The target is a DUF4325 domain-containing protein from Alphaproteobacteria.

Target sequence: MDDAMTLQVADRFSRYPAGRDQNDGPFNGTAFRTVHLVPALNEAKKSGRKLNVSFEGVISYGSSFLEEAFGGLVRIERFKKSDLRKTLTITNTSPYSDRYERAIWRYIDNA

Starting minibinder sequence: SIFTKGTIREIVDNFREQLEEAGDSKKKRKYIKKDIEEFIEVVKKENPELLNFAKKLVKKILN

Computed backbone of the complex, before any changes:
Amino acid sequence: MDDAMTLQVADRFSRYPAGRDQNDGPFNGTAFRTVHLVPALNEAKKSGRKLNVSFEGVISYGSSFLEEAFGGLVRIERFKKSDLRKTLTITNTSPYSDRYERAIWRYIDNA
Amino acid sequence: SIFTKGTIREIVDNFREQLEEAGDSKKKRKYIKKDIEEFIEVVKKENPELLNFAKKLVKKILN
């Protein structure tokens, strides 16, 4: 179904997310995961919808941000990788690159 | 203050990887350079004490 919720990282969080936790700055992976990502995943599941996380408008990222935010879904929040594959989709920063999508799924798979 | 030296290093390293993947593509490099310029403006605005550090790192990857 095309009935997806969309979480716009640039609008709701930061155009420059970076770092793992509060010691690395305010727009870190732990904050994104706990404040935005987990609640959005739970709401999508409750509503029978998929969640699209869009990086459109995000100018840059740090690798620690993606690992903490998305690897942490498995490592800390205990989401099943198979459930994430069925429910989570990624919109990259541009149509010319799938870097965010590739990195995110690598971190989830290796968690 | 939204950056540290550590997070700036990670961000610039990602730009370096993007430039390497883009190779000789003028379109991809122009897009990446635009993003680098915007990132520097954000550092200037939000963390001016880190501006020279960020500029040094960016200069290395654009050469």

All structures and effects on binding are computed from a model's assessment of the interface, not measured.

The first mutant changes Asp35, in the binder's second helix, to Gln. The aspartate rests against target Ile59. Predicted affinity stays about the same, and the starting design remains the template. Glutamine keeps the Ile59 contact, which suggests that this position does not need a negative charge.

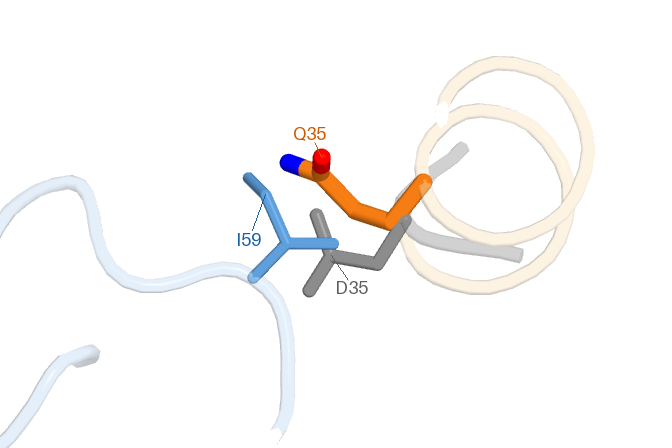
Asp35 to Gln beside target Ile59, with the old side chain in gray, the new one in orange and the target in blue. The close-ups each come from a single predicted structure, whose polar contacts are dashed; the discussion ignores those that don't recur across predictions.

In the binder's first helix, Glu21 forms salt bridges with target Arg99 and Arg102. Shortening it to Asp is predicted to enhance affinity greatly, and this mutant becomes the template. Asp21 bridges only to Arg99, while binder Glu17 now lies against that arginine and binder Gln18 leaves it to hydrogen bond with the backbone of target Ile59. The shorter acid may let its neighbours settle more favorably, outweighing the lost salt bridge.

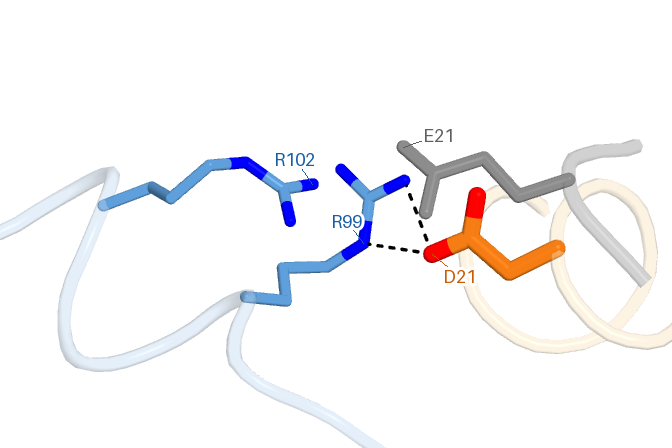
Glu21 to Asp, with target Arg99 and Arg102.

Binder Ile11, in the same helix, is changed to Gln. The isoleucine touches target Ala18, and its backbone hydrogen bonds to target Ser60. With this substitution, the binder is expected to hold the target far more loosely than the template does. Gln11 bonds to the backbone of target Pro17 and meets Ser60 and Tyr61, but the Ala18 contact goes, as does the bond from binder Glu10 to target Ser63. A polar amide probably fits poorly where a hydrophobic group sat.

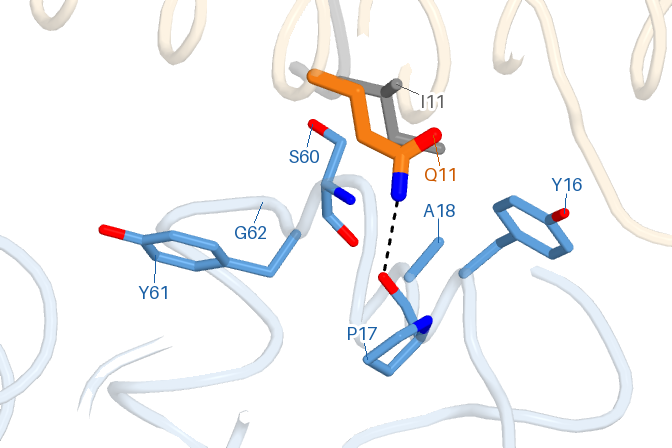
Ile11 to Gln among target Tyr16, Pro17, Ala18, Ser60, Tyr61 and Gly62.

The adjacent binder residue, Glu10, lies against target Gly62 and Ser64 and hydrogen bonds to the backbone of Ser63 and Ser64, as well as the Ser64 side chain. After Glu10 to Gln, modelled binding is sharply reduced. The binder shifts, and Gln10 rests on target Asp24 instead. The serines appear to begin a helix, whose exposed backbone NH groups would suit a carboxylate better than a neutral amide.

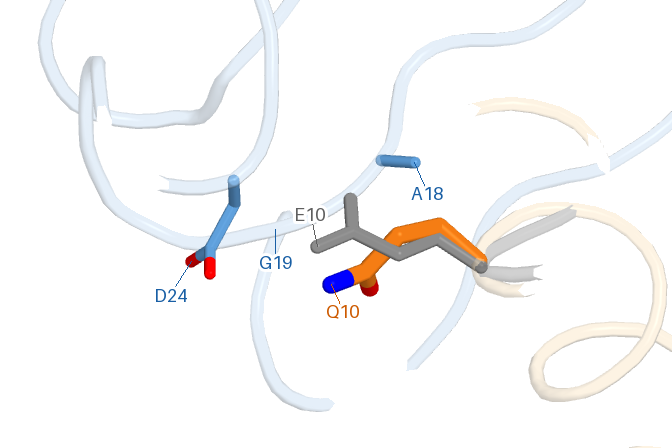
Glu10 to Gln near target Ala18, Gly19 and Asp24, with the old binder laid onto the new pose.

Phe3, in the binder's N-terminal loop, leans on target Tyr16. Once Ile takes its place, computed affinity is much lower. Ile3 still reaches Tyr16, but binder Thr4 and Thr7 now bond to the backbone of target Asp24, and binder Glu10 loses its backbone bonds to target Ser63 and Ser64. The aromatic ring may help hold this end of the binder in register.

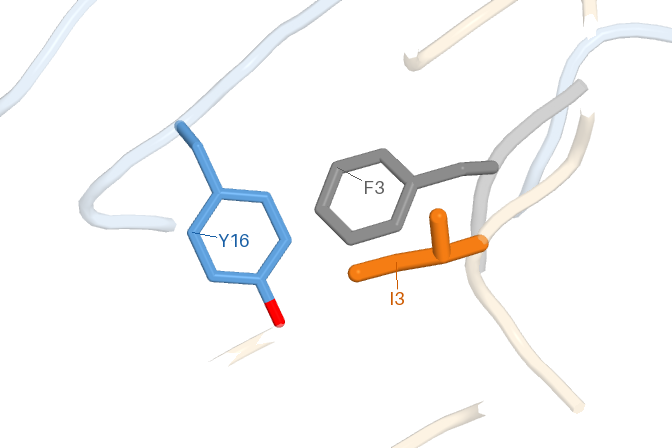
Phe3 to Ile beside target Tyr16.

In the same loop, binder Ile2, which contacts target Phe27, is changed to Tyr. Predicted affinity is essentially level, so the template stands. Tyrosine lies against Phe27 too, suggesting that either an aliphatic or an aromatic group can supply this contact.

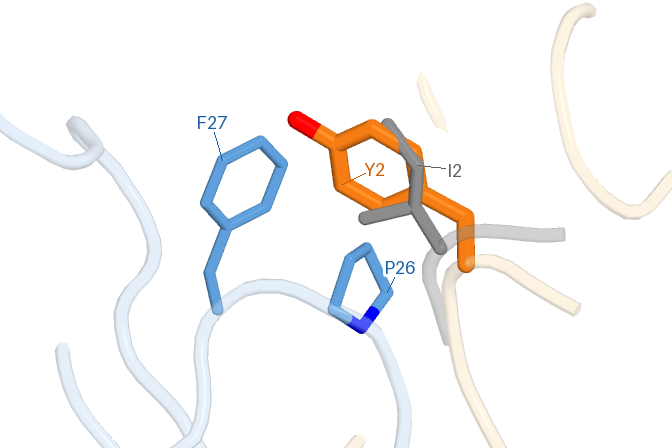
Ile2 to Tyr, with target Pro26 and Phe27.

Ser1 to Thr alters the binder's first residue, which only grazes target Pro26. The substitution is modelled as roughly neutral for affinity and is not kept. Threonine is just as peripheral, so its added methyl group probably has little to act on.

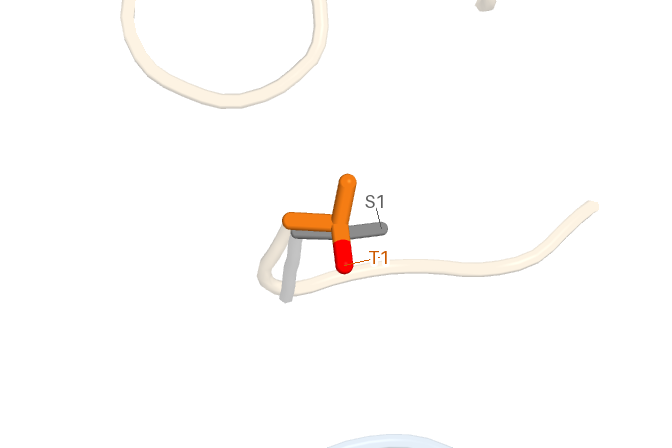
Ser1 to Thr, with no target residue near enough to be drawn.

Phe39, in the binder's second helix, sits against target Tyr16. With Val in its place, the binder is predicted to bind much as before, and the template is retained. Valine only brushes target Tyr16, Ile59 and Ser60, while binder Ile11 and Asn14 rearrange their contacts and Ile2 gains one with target Pro26. These adjustments may offset the loss of the ring.

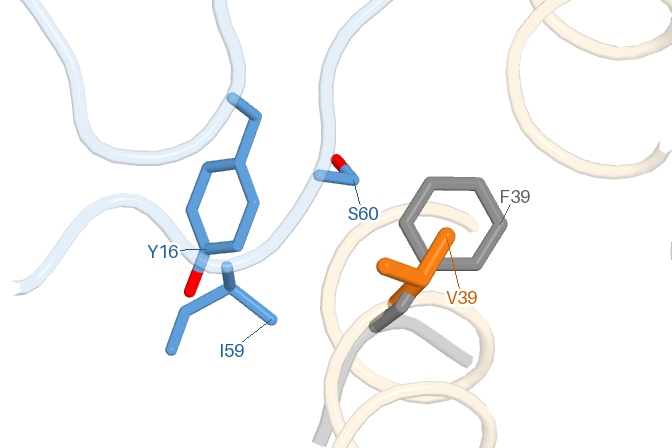
Phe39 to Val, with target Tyr16, Ile59 and Ser60.

Lys28 to Glu reverses a charge in the binder's second helix, where the lysine makes only glancing contact with target Tyr96. Computed binding after this substitution is greatly reduced. Glu28 sits at the fringe of target Tyr96 and Arg99, but the binder shifts, bringing its Glu10 close to the like charge of target Asp24. The altered charge may favor a different placement, although the local contacts do not explain so large a loss.

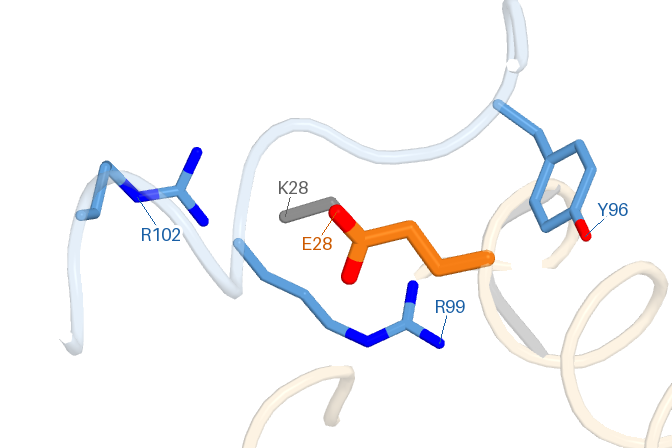
Lys28 to Glu near target Tyr96, Arg99 and Arg102, with the old binder superposed on the new pose.

Binder Asp35, still resting on target Ile59, is next changed to Ser. With serine in the sequence, affinity is expected to be lower. Ser35 scarcely reaches Ile59, and binder Ile11 loses its contacts with target Ala18 and Ser60. Since glutamine is tolerated here, enough length to meet Ile59 seems to matter more than charge.

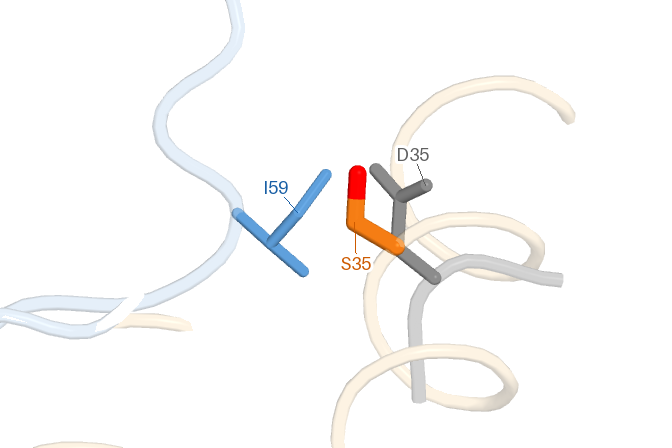
Asp35 to Ser beside target Ile59.

Glu10 to Asn puts a shorter, neutral side chain in place of the binder acid that bonds to target Ser63 and Ser64. Predicted affinity falls steeply. Asn10 bonds instead to the backbone of target Asp24, and the binder moves, pulling its Ile2, Thr4 and Thr7 away from target Phe27, Asp24 and Ala18, respectively. Asparagine probably lacks both the reach and the charge for the serine site.

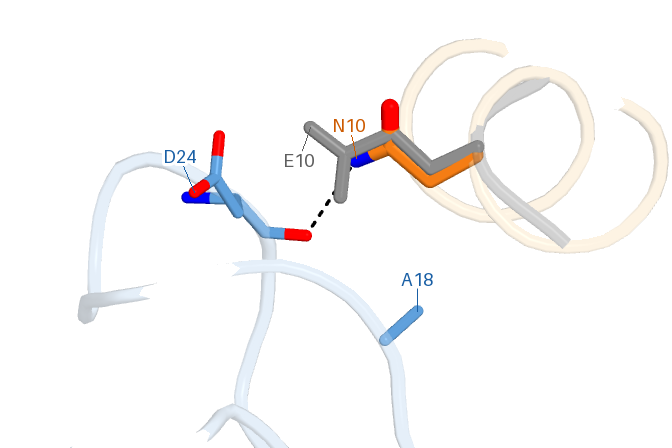
Glu10 to Asn near target Ala18 and Asp24, with the old binder laid onto the new pose.

Binder Phe39, whose ring meets target Tyr16, is now changed to Ile. In the modelled complex this substitution reduces affinity. Ile39 lies against target Tyr16, Ile59 and Ser60, while binder Glu10 loses contact with target Gly62. Isoleucine may press on these loops in a way that the flat ring and the smaller valine avoid, but the contacts do not settle the cause.

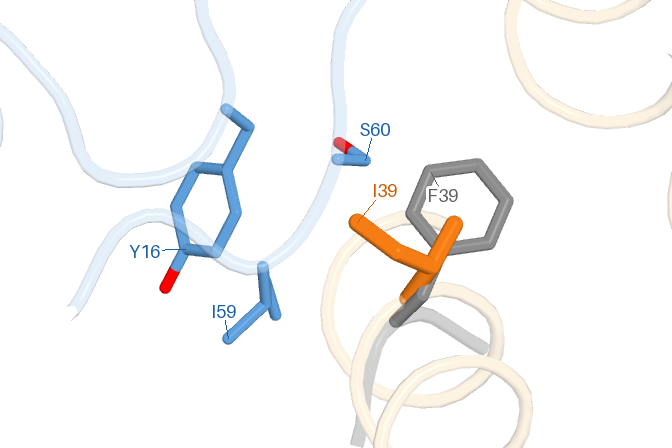
Phe39 to Ile, with target Tyr16, Ile59 and Ser60.

Tyr31, in the binder's second helix, has no persistent contact with the target in the template. When it becomes Lys, the binder is predicted to bind more tightly, and this mutant, carrying both Asp21 and Lys31, is the new template. Lysine makes no lasting contact either, so the interface offers no direct explanation. An effect on the helix itself or on overall charge is possible.

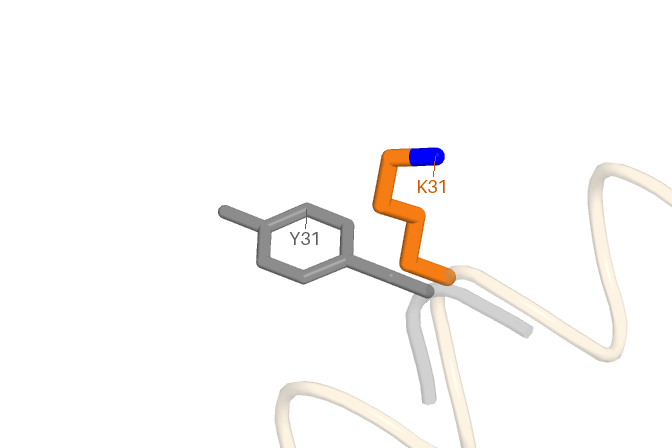
Tyr31 to Lys, with no target residue close enough to be shown.

Further along that helix, binder Val42 touches target Tyr16. After Val42 to Arg, predicted binding is weaker than that of the new template. Arginine keeps the Tyr16 contact, and binder Lys28 gains one with target Tyr96, so no lost contact accounts for the decline. A long, charged side chain may suit this aromatic surface less well than a compact hydrophobic one.

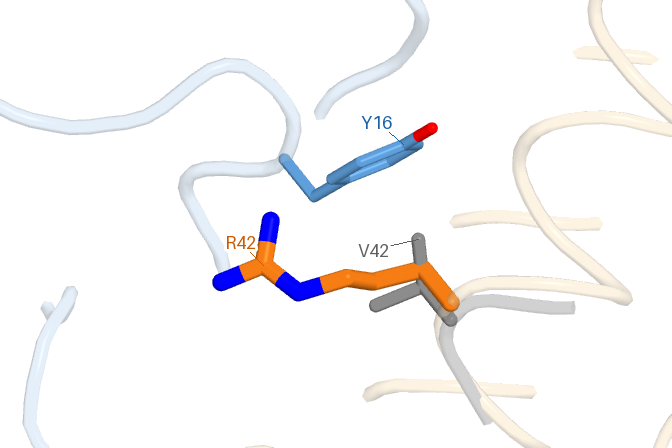
Val42 to Arg beside target Tyr16.

Lys56, in the binder's third helix, does not consistently touch the target. Once Arg replaces it, computed affinity is practically unchanged, and the template keeps lysine. Arginine also finds no stable partner on the target, and a change that preserves charge outside the interface would be expected to matter little.

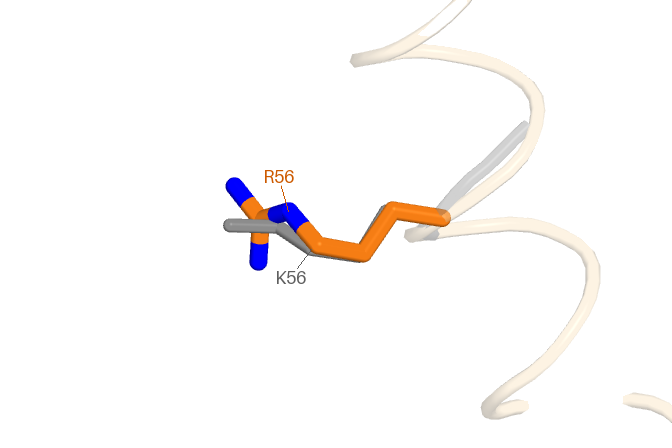
Lys56 to Arg, with no target residue within drawing range.

Glu38 to Gln neutralizes an acid in the binder's second helix that forms a salt bridge with target Arg15. Predicted affinity holds about steady, and the substitution is not carried forward. Gln38 only skims target Arg15, Tyr16 and Ile59. The salt bridge apparently contributes little, as is common for ion pairs that compete with water.

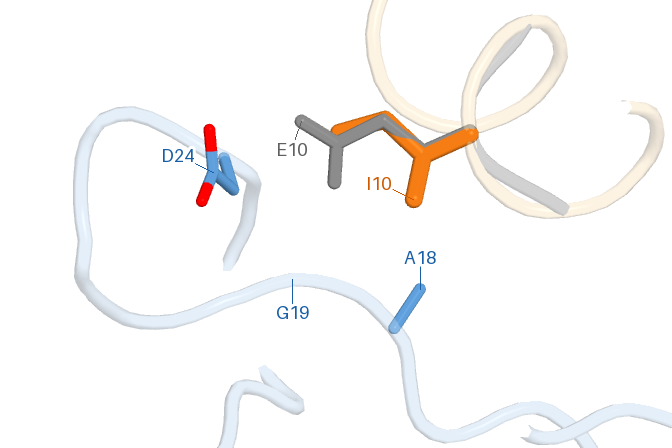
Glu38 to Gln, with target Arg15, Tyr16 and Ile59.



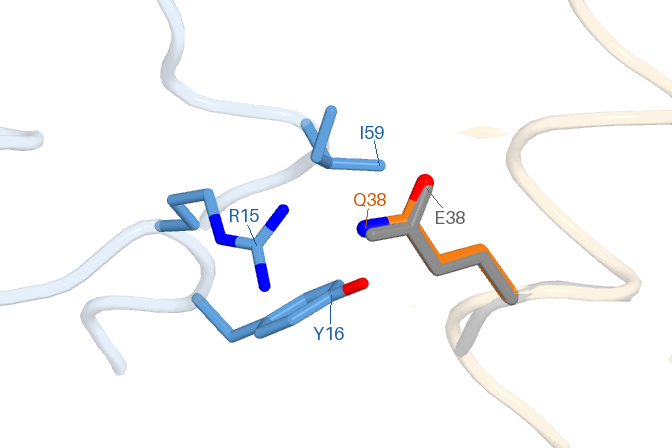

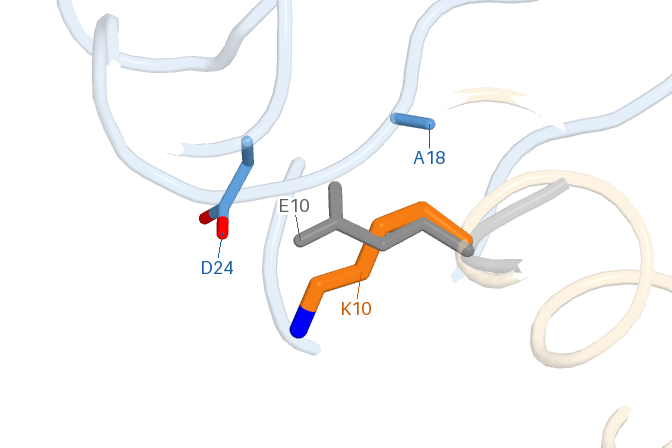

SIFTKGTIREIVDNFREQLEDAGDSKKKRKKIKKDIEEFIEVVKKENPELLNFAKKLVKKILN

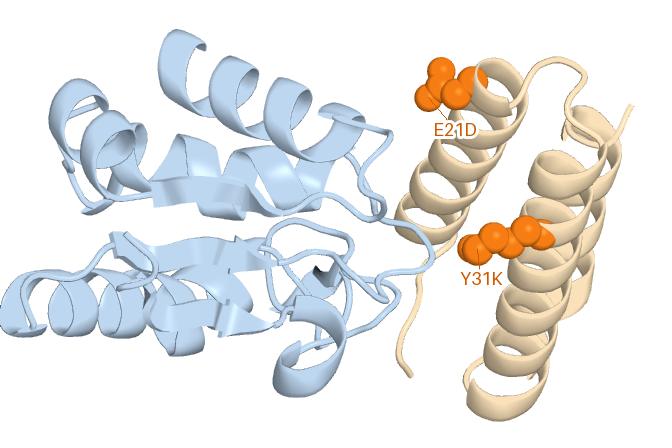